A phenylalanine projects from a helix amid the lysines and arginines of this site on the ribonuclease P protein component of a Flavobacteriaceae bacterium. All structures and binding outcomes here were predicted by computation, and none was measured.

Target sequence: MIIFMSVRKRIQIKKLKGKSTIDLLFEKGKVIRSKRLLLLSIKKPNKSIYHSGVSVPKKLFKKAVDRNRIKRQMRVAIAKLDESRLFEGYGMLTYRSNEKPSVKVLKEEIDTMFVSLKKD

Starting binder, a 90-residue minibinder: QEEEIRRRAIRIYRIAKVIKEKLKELTGNGENVELFDDFLFLFYTFVVDGDDDDDDDDDDDDDDEFRIAGIFRFRLKLLYFLYELLQQQQ

A model of the two together, with the target as the first chain:
């Protein structure tokens, strides 16, 4: 607890970029799963940045408008996470339910996944 | 070209599903089968269908290279996974 009050850098969220980085996630990423989500993650200390990617499968949602809405909800949910949940590295979050979610449900699941990841 | 890549990926996906069902019969439902399902799901999402969530990479042929590489990499993961399970059966 006291450590959080010491001098430490804030972790910024930036977009996950580059096919080679995404390819590395598929090759070496750790899989964390929840009821509706699957996260590929790599922890890599560098510049206090969490590189965030989101995806919604065409197999589960045929309409682009539905996929884009869920992607926006996922991005909002990640942005609402407490800063202490974030880690330095890369994450690709993929939705894997055929039910349309709410931001509240997404935030709760993502929070639990990130808590689990940080304890490792 | 895209249709060929998709056809190859679907063929591998179908083979992988058969392998999964046989592994379930041999080992039961466990963490290895769940991880296999996770990789199958990711393979279908990003290699068979291709992902359209790409805010800053929309104008080159990297998608075809990425998906072809995904096909080869997934085949290696299947072979490795099958090899480990067969070693456990011995």
């Amino acid at each position: 607890m006291i450590i959080f009050m010491s001098v430490r850098k804030r972790i910024q969220i930036k977009k996950l970029k580059g096919k080679s980085t995404i390819d590395l996630l598929f090759e070496k990423g750790k899989v964390i799963r929840s009821k509706r989500l699957l996260l590929l993650s790599i922890k890599k200390p560098n510049k206090s940045i969490y590189h965030s990617g989101v995806s919604v499968p065409k197999k589960l949602f045929k309409k682009a408008v539905d996929r884009n809405r869920i992607k926006r909800q996922m991005r909002v949910a990640i942005a609402k996470l407490d800063e202490s949940r974030l880690f330095e590295g890369y994450g690709m979050l993929t939705y894997r339910s055929n039910e349309k979610p709410s931001v509240k449900v997404l935030k709760e699941e993502i929070d639990t996944m990130f808590v689990s990841l940080k304890k490792d | 070209q895209e249709e060929e890549i998709r056809r190859r990926a679907i063929r591998i996906y179908r083979i992988a599903k058969v392998i999964k069902e046989k592994l379930k019969e041999l080992t039961g439902n466990g963490e290895n089968v769940e991880l296999f399902d996770d990789f199958l799901f990711l393979f279908y999402t990003f290699v068979v269908d291709g992902d359209d969530d790409d805010d800053d990479d929309d104008d080159d042929d990297d998608d075809d290279e990425f998906r072809i590489a995904g096909i080869f990499r997934f085949r290696l993961k299947l072979l490795y996974f099958l090899y480990e399970l067969l070693q456990q059966q011995q």

That phenylalanine, target F26, met binder F46 and F66, from the second and third helices, while the acidic loop between them lay near target K58 and R67. Each candidate made several substitutions in the best design so far.

## Candidate 1

With E34Q, D54V and G70M, the binder was expected to bind far more tightly. Binder positions 54 and 70 had made no steady contact. Now the loop valine lay against target K19 and I22, and the third-helix methionine against target D23 and F26. This added nonpolar contact probably outweighed the salt bridge to target R33 that position 34 gave up. All three substitutions were carried forward.

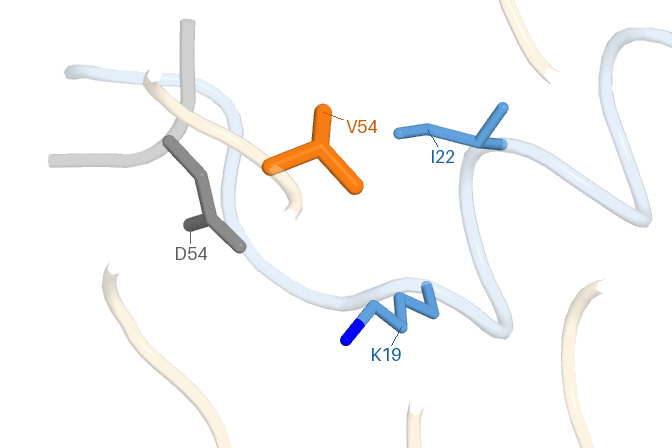
D54V beside target K19 and I22, with the old side chain gray, the new one orange and target residues blue. These views use one predicted model apiece and draw its polar contacts as dashes; the text goes by what most predictions agree on, which may be fewer bonds.

## Candidate 2

The binder was altered by Y44W, D49R, G50D and F66E, and its predicted grip loosened greatly. Binder R49 lost the aspartate's hydrogen bonds to target K58 and K59 and brought a like charge near target K19. Binder E66 abandoned the phenylalanine's contacts with target K19 and I22. New backbone hydrogen bonds at binder D50 apparently could not compensate.

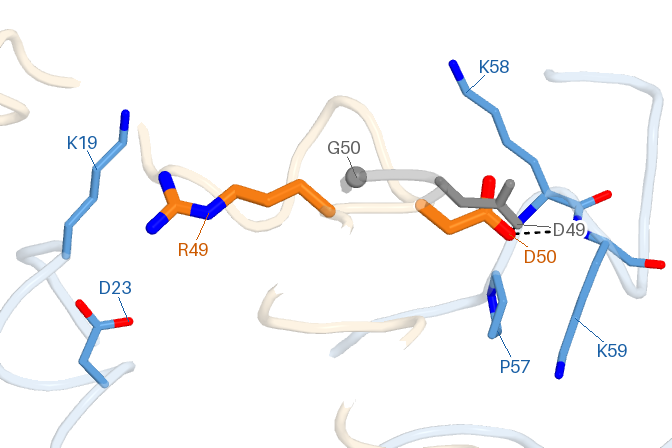
G50D and D49R near target K19, P57, K58 and K59.

## Candidate 3

With F39T, F41W and R73K, the modelled hold on the target loosened. The smaller binder T39 still reached target F26 but no longer V31 or L40, a plausible cost. Binder W41 traded target T94 for L60, while binder K73 preserved the arginine's salt bridges to target D23 and E27.

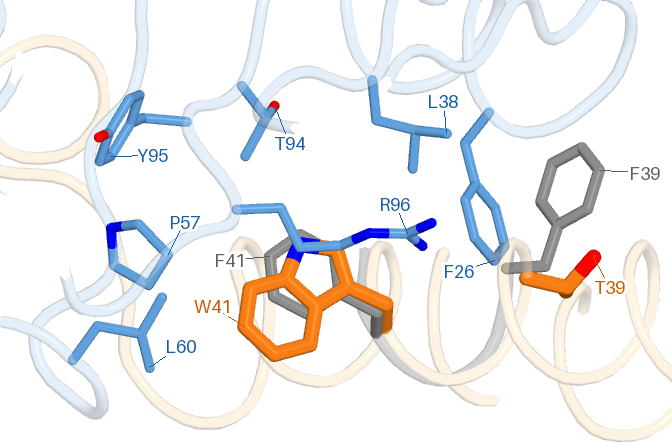
F41W and F39T with target F26, L38, P57, L60 and R96.

## Candidate 4

F41S, Y44I, D51G and R73F left predicted affinity much lower. No reliable pose emerged, so only the old contacts offered clues. Binder F41 had covered target L38, P57, T94 and R96, which serine is too small to do. Binder D51 and R73 had formed salt bridges, which neither glycine nor phenylalanine can supply.

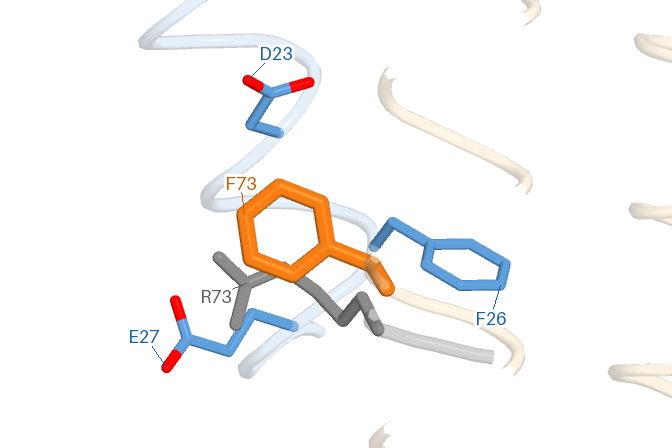
R73F with target D23, F26 and E27.

## Candidate 5

For the variant carrying F39L, F43W and D62Y, computed affinity was much lower than for the best design so far. Binder L39 retained only target V31, and binder W43 merely grazed target F26, where phenylalanine had sat snugly. Binder Y62 reached target I22, but the pose shifted, suggesting a disturbed fit along the second helix.

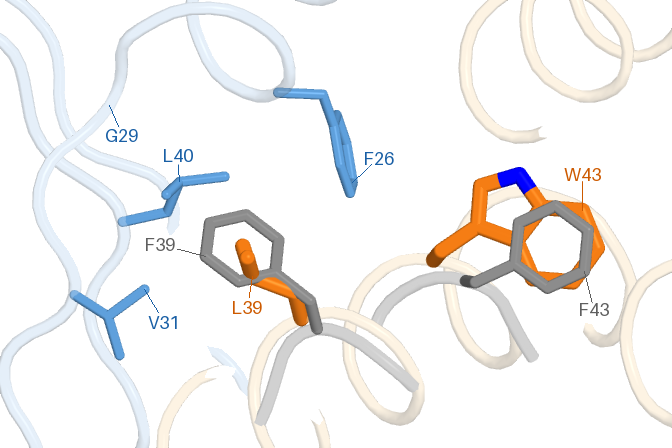
F39L and F43W with target F26, V31 and L40.

## Candidate 6

With L35Q, F46V and F66Q, the binder was expected to bind far less tightly. The polar glutamines lost nonpolar partners: target V31 for binder position 35, and target I22 for position 66. Binder V46 kept target M92 and exchanged S55 for F26. Reduced hydrophobic coverage was a likely cause.

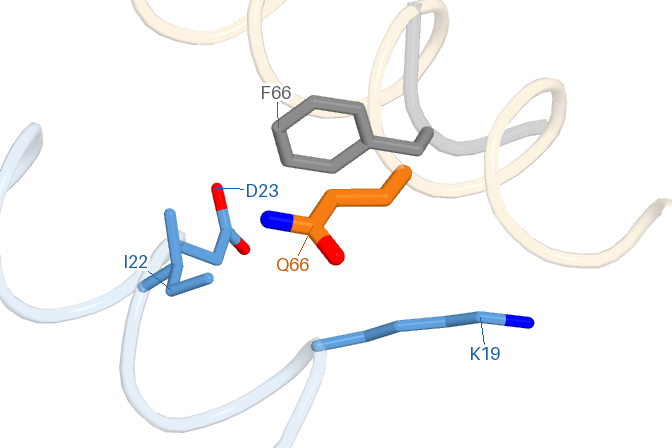
F66Q with target K19, I22 and D23.

## Candidate 7

The substitutions L35V, D58I, D62Y and R73K greatly loosened the predicted grip. The shorter binder V35 let go of target V31. Binder K73 kept its salt bridges but no longer lay against target F26, which binder F39 and L42 also left. Uncovering that ring may have cost more than binder Y62 gained at target I22.

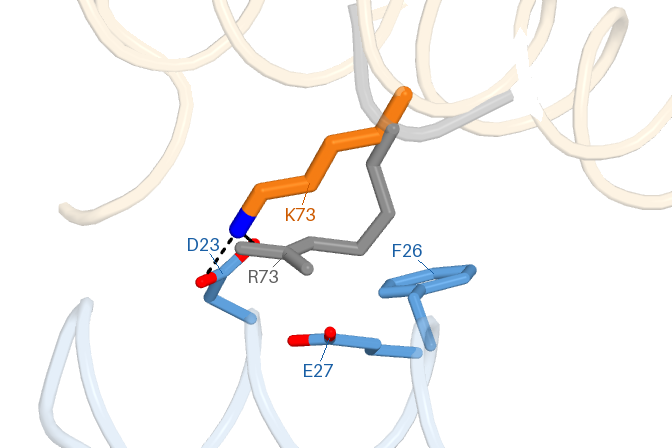
R73K with target D23, F26 and E27.

## Candidate 8

With L42Y, V54W and M70L, the modelled hold weakened sharply. Binder Y42 added a hydrogen bond to the backbone of target L40 but lost T94, and nearby binder L35 and F39 came off target V31. Binder W54 exchanged target K19 for M92, while binder L70 kept the methionine's partners. The larger rings may have crowded the interface.

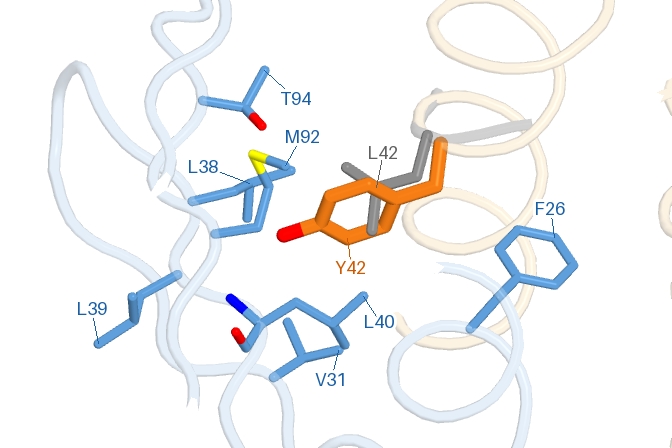
L42Y with target F26, L38, L40 and T94.

## Candidate 9

F39Y, D52A, D58P and D62E left predicted affinity about where it was. Binder Y39 preserved ring contacts with target F26 and V31, and positions 58 and 62 had little contact to lose. Binder A52 surrendered salt bridges to target K58 and R67, hinting that this charge was dispensable. The substitutions were not kept.

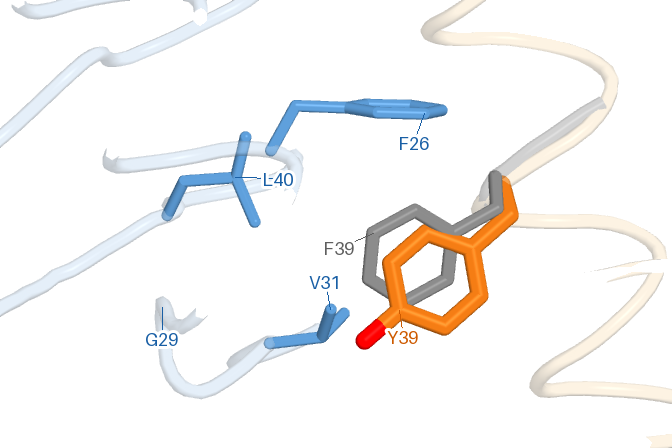
F39Y with target F26, V31 and L40.

## Candidate 10

For the variant carrying D38S, F39Y, D51E and D52V, computed affinity was higher. Binder D51 had paired with target K71; the longer glutamate reached K58 and R67 too, taking over the partners of binder D52. Binder V52 settled against target K19. This division of labor plausibly helped, although binder S38 gave up salt bridges to target R33 and R96. Binder Y39 again met target F26 and V31. All four substitutions were carried forward.

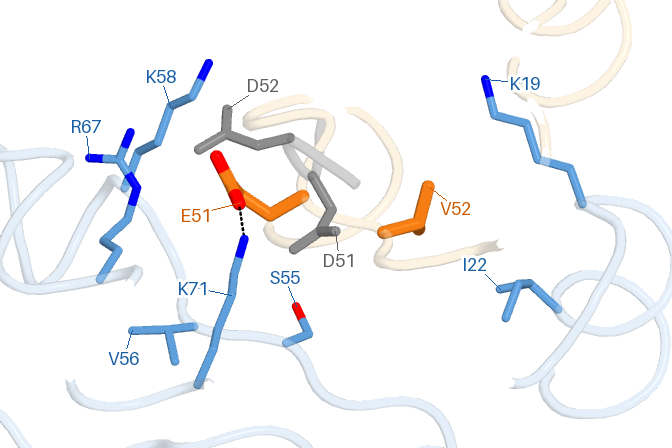
D51E and D52V with target K19, S55, K58, R67 and K71.

## Candidate 11

With R11E, Y44E and D63L, the binder was expected to bind less tightly. Binder E44 gained a salt bridge to target K59, but binder Y13 lost its hydrogen bond there. Binder L63 still touched target K19 without the aspartate's charge pairing, and position 11 stayed clear of the target. The lost polar interactions may have outweighed the new one.

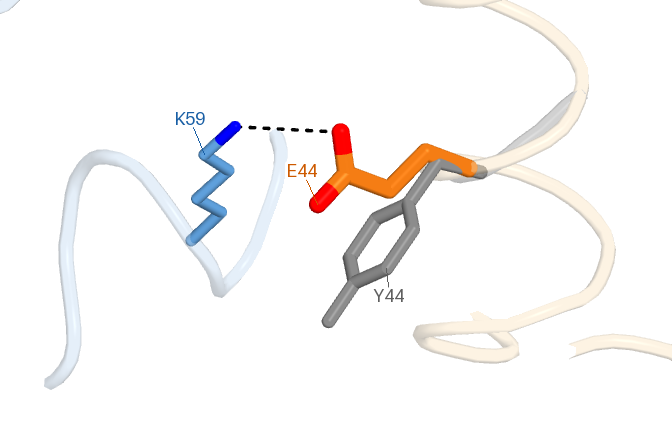
Y44E beside target K59.

## Candidate 12

The binder was altered by F41I, L42I, T45W and K77Y, and its predicted grip became far looser. It could not be placed with confidence. Binder F41, L42 and T45 had together covered target L38, L40 and P57, a fit that branched or bulkier replacements may have spoiled. Binder K77 had hydrogen-bonded to the backbone of target F26 and E27.

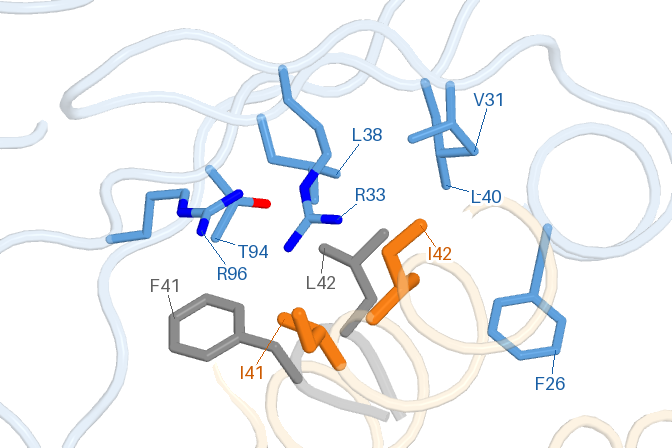
L42I and F41I with target F26, L38, L40, T94 and R96.

## Candidate 13

With F41E, T45N and D63A, the modelled hold loosened. Binder E41 formed salt bridges with target R33 and R96 but lost the ring's contacts with P57 and L60. Binder N45 stayed against target P57, while binder A63 forfeited the salt bridge to target K19. The new charge pairs seemed insufficient to repay these losses.

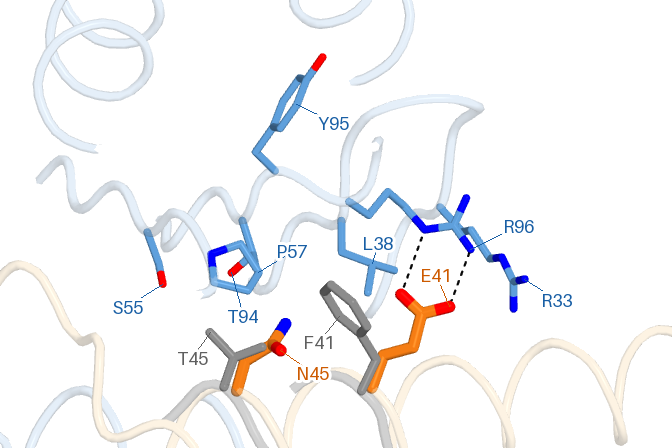
F41E and T45N with target R33, L38, P57 and R96.

## Candidate 14

Q34L, S38N, E51L and R73K left predicted affinity much lower. Binder L51 only brushed target I22, abandoning the glutamate's salt bridges to K58, R67 and K71, probably a major cost. Binder K73 lost contact with target F26, while binder L34 and N38 gained contacts with target R33.

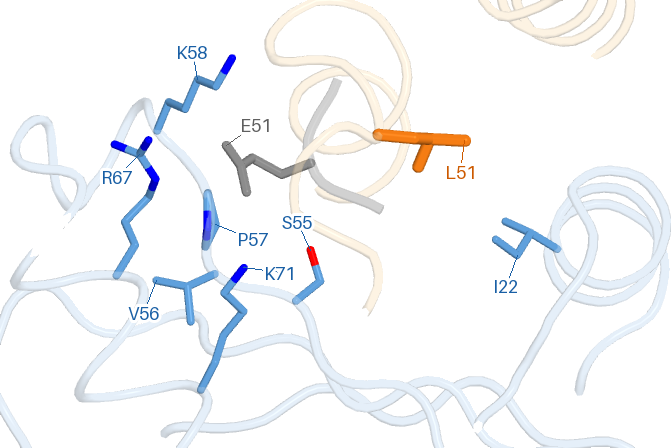
E51L with target I22, K58, R67 and K71.

## Candidate 15

For the variant carrying F46D, D63E, R73P and K77R, computed affinity was much lower, and no trustworthy pose was found. Binder F46 had rested on target I22, L40 and M92, nonpolar surroundings ill suited to aspartate. Proline at binder position 73 removed a charge suited to target D23 and E27 and may have distorted the third helix.

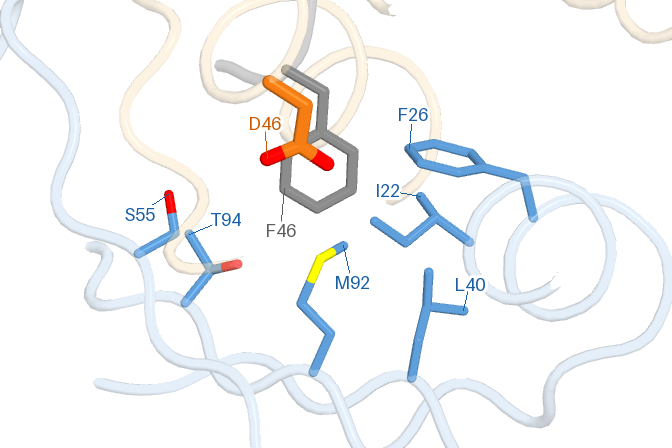
F46D with target I22, F26, L40 and M92.

## Candidate 16

With I5T, T45V and A69K, the binder was expected to bind about as tightly. Binder V45, shaped much like threonine, stayed against target P57, suggesting that the hydroxyl mattered little. Binder position 5 remained off the interface, and position 69 only skimmed target D23. The substitutions were not kept.

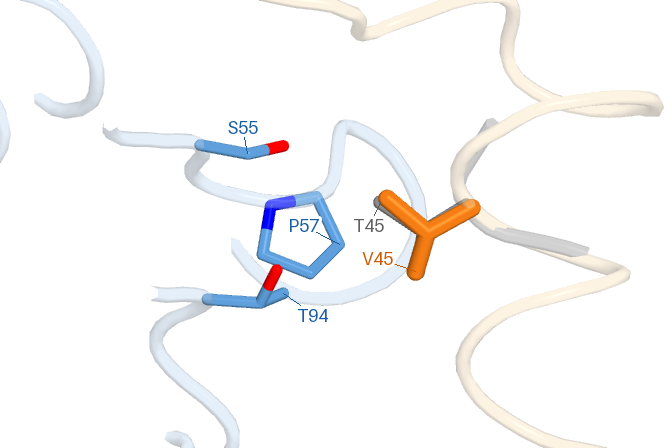
T45V with target S55, P57 and T94.

## Candidate 17

The substitutions S38T, F46M and F66S greatly loosened the predicted grip. Binder M46 kept target L40 but lost I22 and M92, and binder S66 also let go of target I22. New hydrogen bonds, from binder T38 to target R33 and binder S66 to the backbone of target K19, apparently could not replace the rings.

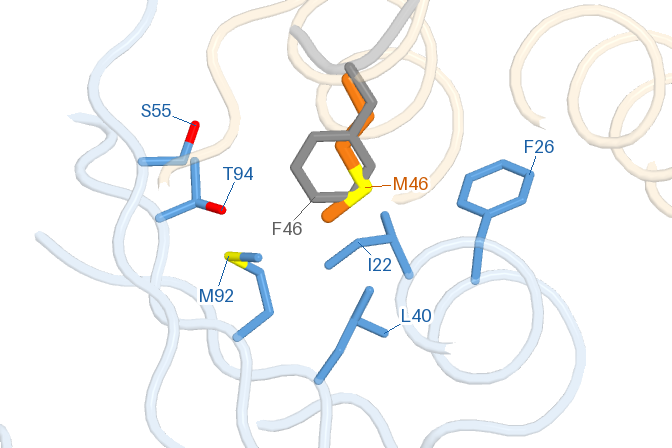
F46M with target I22, F26, L40 and M92.

## The final design and the site

Candidate 10 was the best design overall, with a confidently modelled interface and far higher predicted affinity than the starting binder. It carried E34Q, D38S, F39Y, D51E, D52V, D54V and G70M.

Final sequence: QEEEIRRRAIRIYRIAKVIKEKLKELTGNGENVQLFDSYLFLFYTFVVDGEVDVDDDDDDDDDDEFRIAMIFRFRLKLLYFLYELLQQQQ

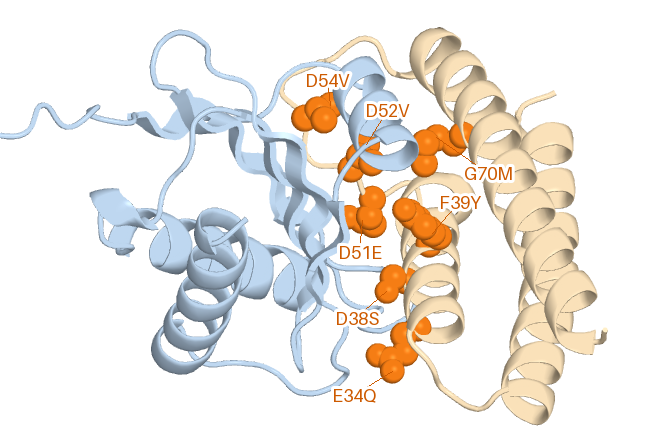
The final complex, with the target pale blue, the binder pale orange and side chains differing from the start as orange spheres.

Because substitutions came in groups, their individual effects remained inferences. The predictions favored broad nonpolar coverage of target F26 and the surface around it: leucines at binder positions 35 and 42, phenylalanine or tyrosine at 39, phenylalanines at 41, 43, 46 and 66, and methionine at 70. Valines suited loop positions 52 and 54, and either threonine or valine fitted position 45 against target P57.

They also favored well-placed charges: binder E51 among target K58, R67 and K71, binder D63 at target K19, and binder R73 pairing with target D23 and E27 while leaning on F26. Binder D49 supplied hydrogen bonds at target K58 and K59.

The predictions argued against shrinking the binder's contact rings or trading them for polar groups, even when new hydrogen bonds or salt bridges formed. Bulkier side chains at binder positions 42 and 54, a positive charge at 49 and loss of the acid at 51 were likewise disfavored.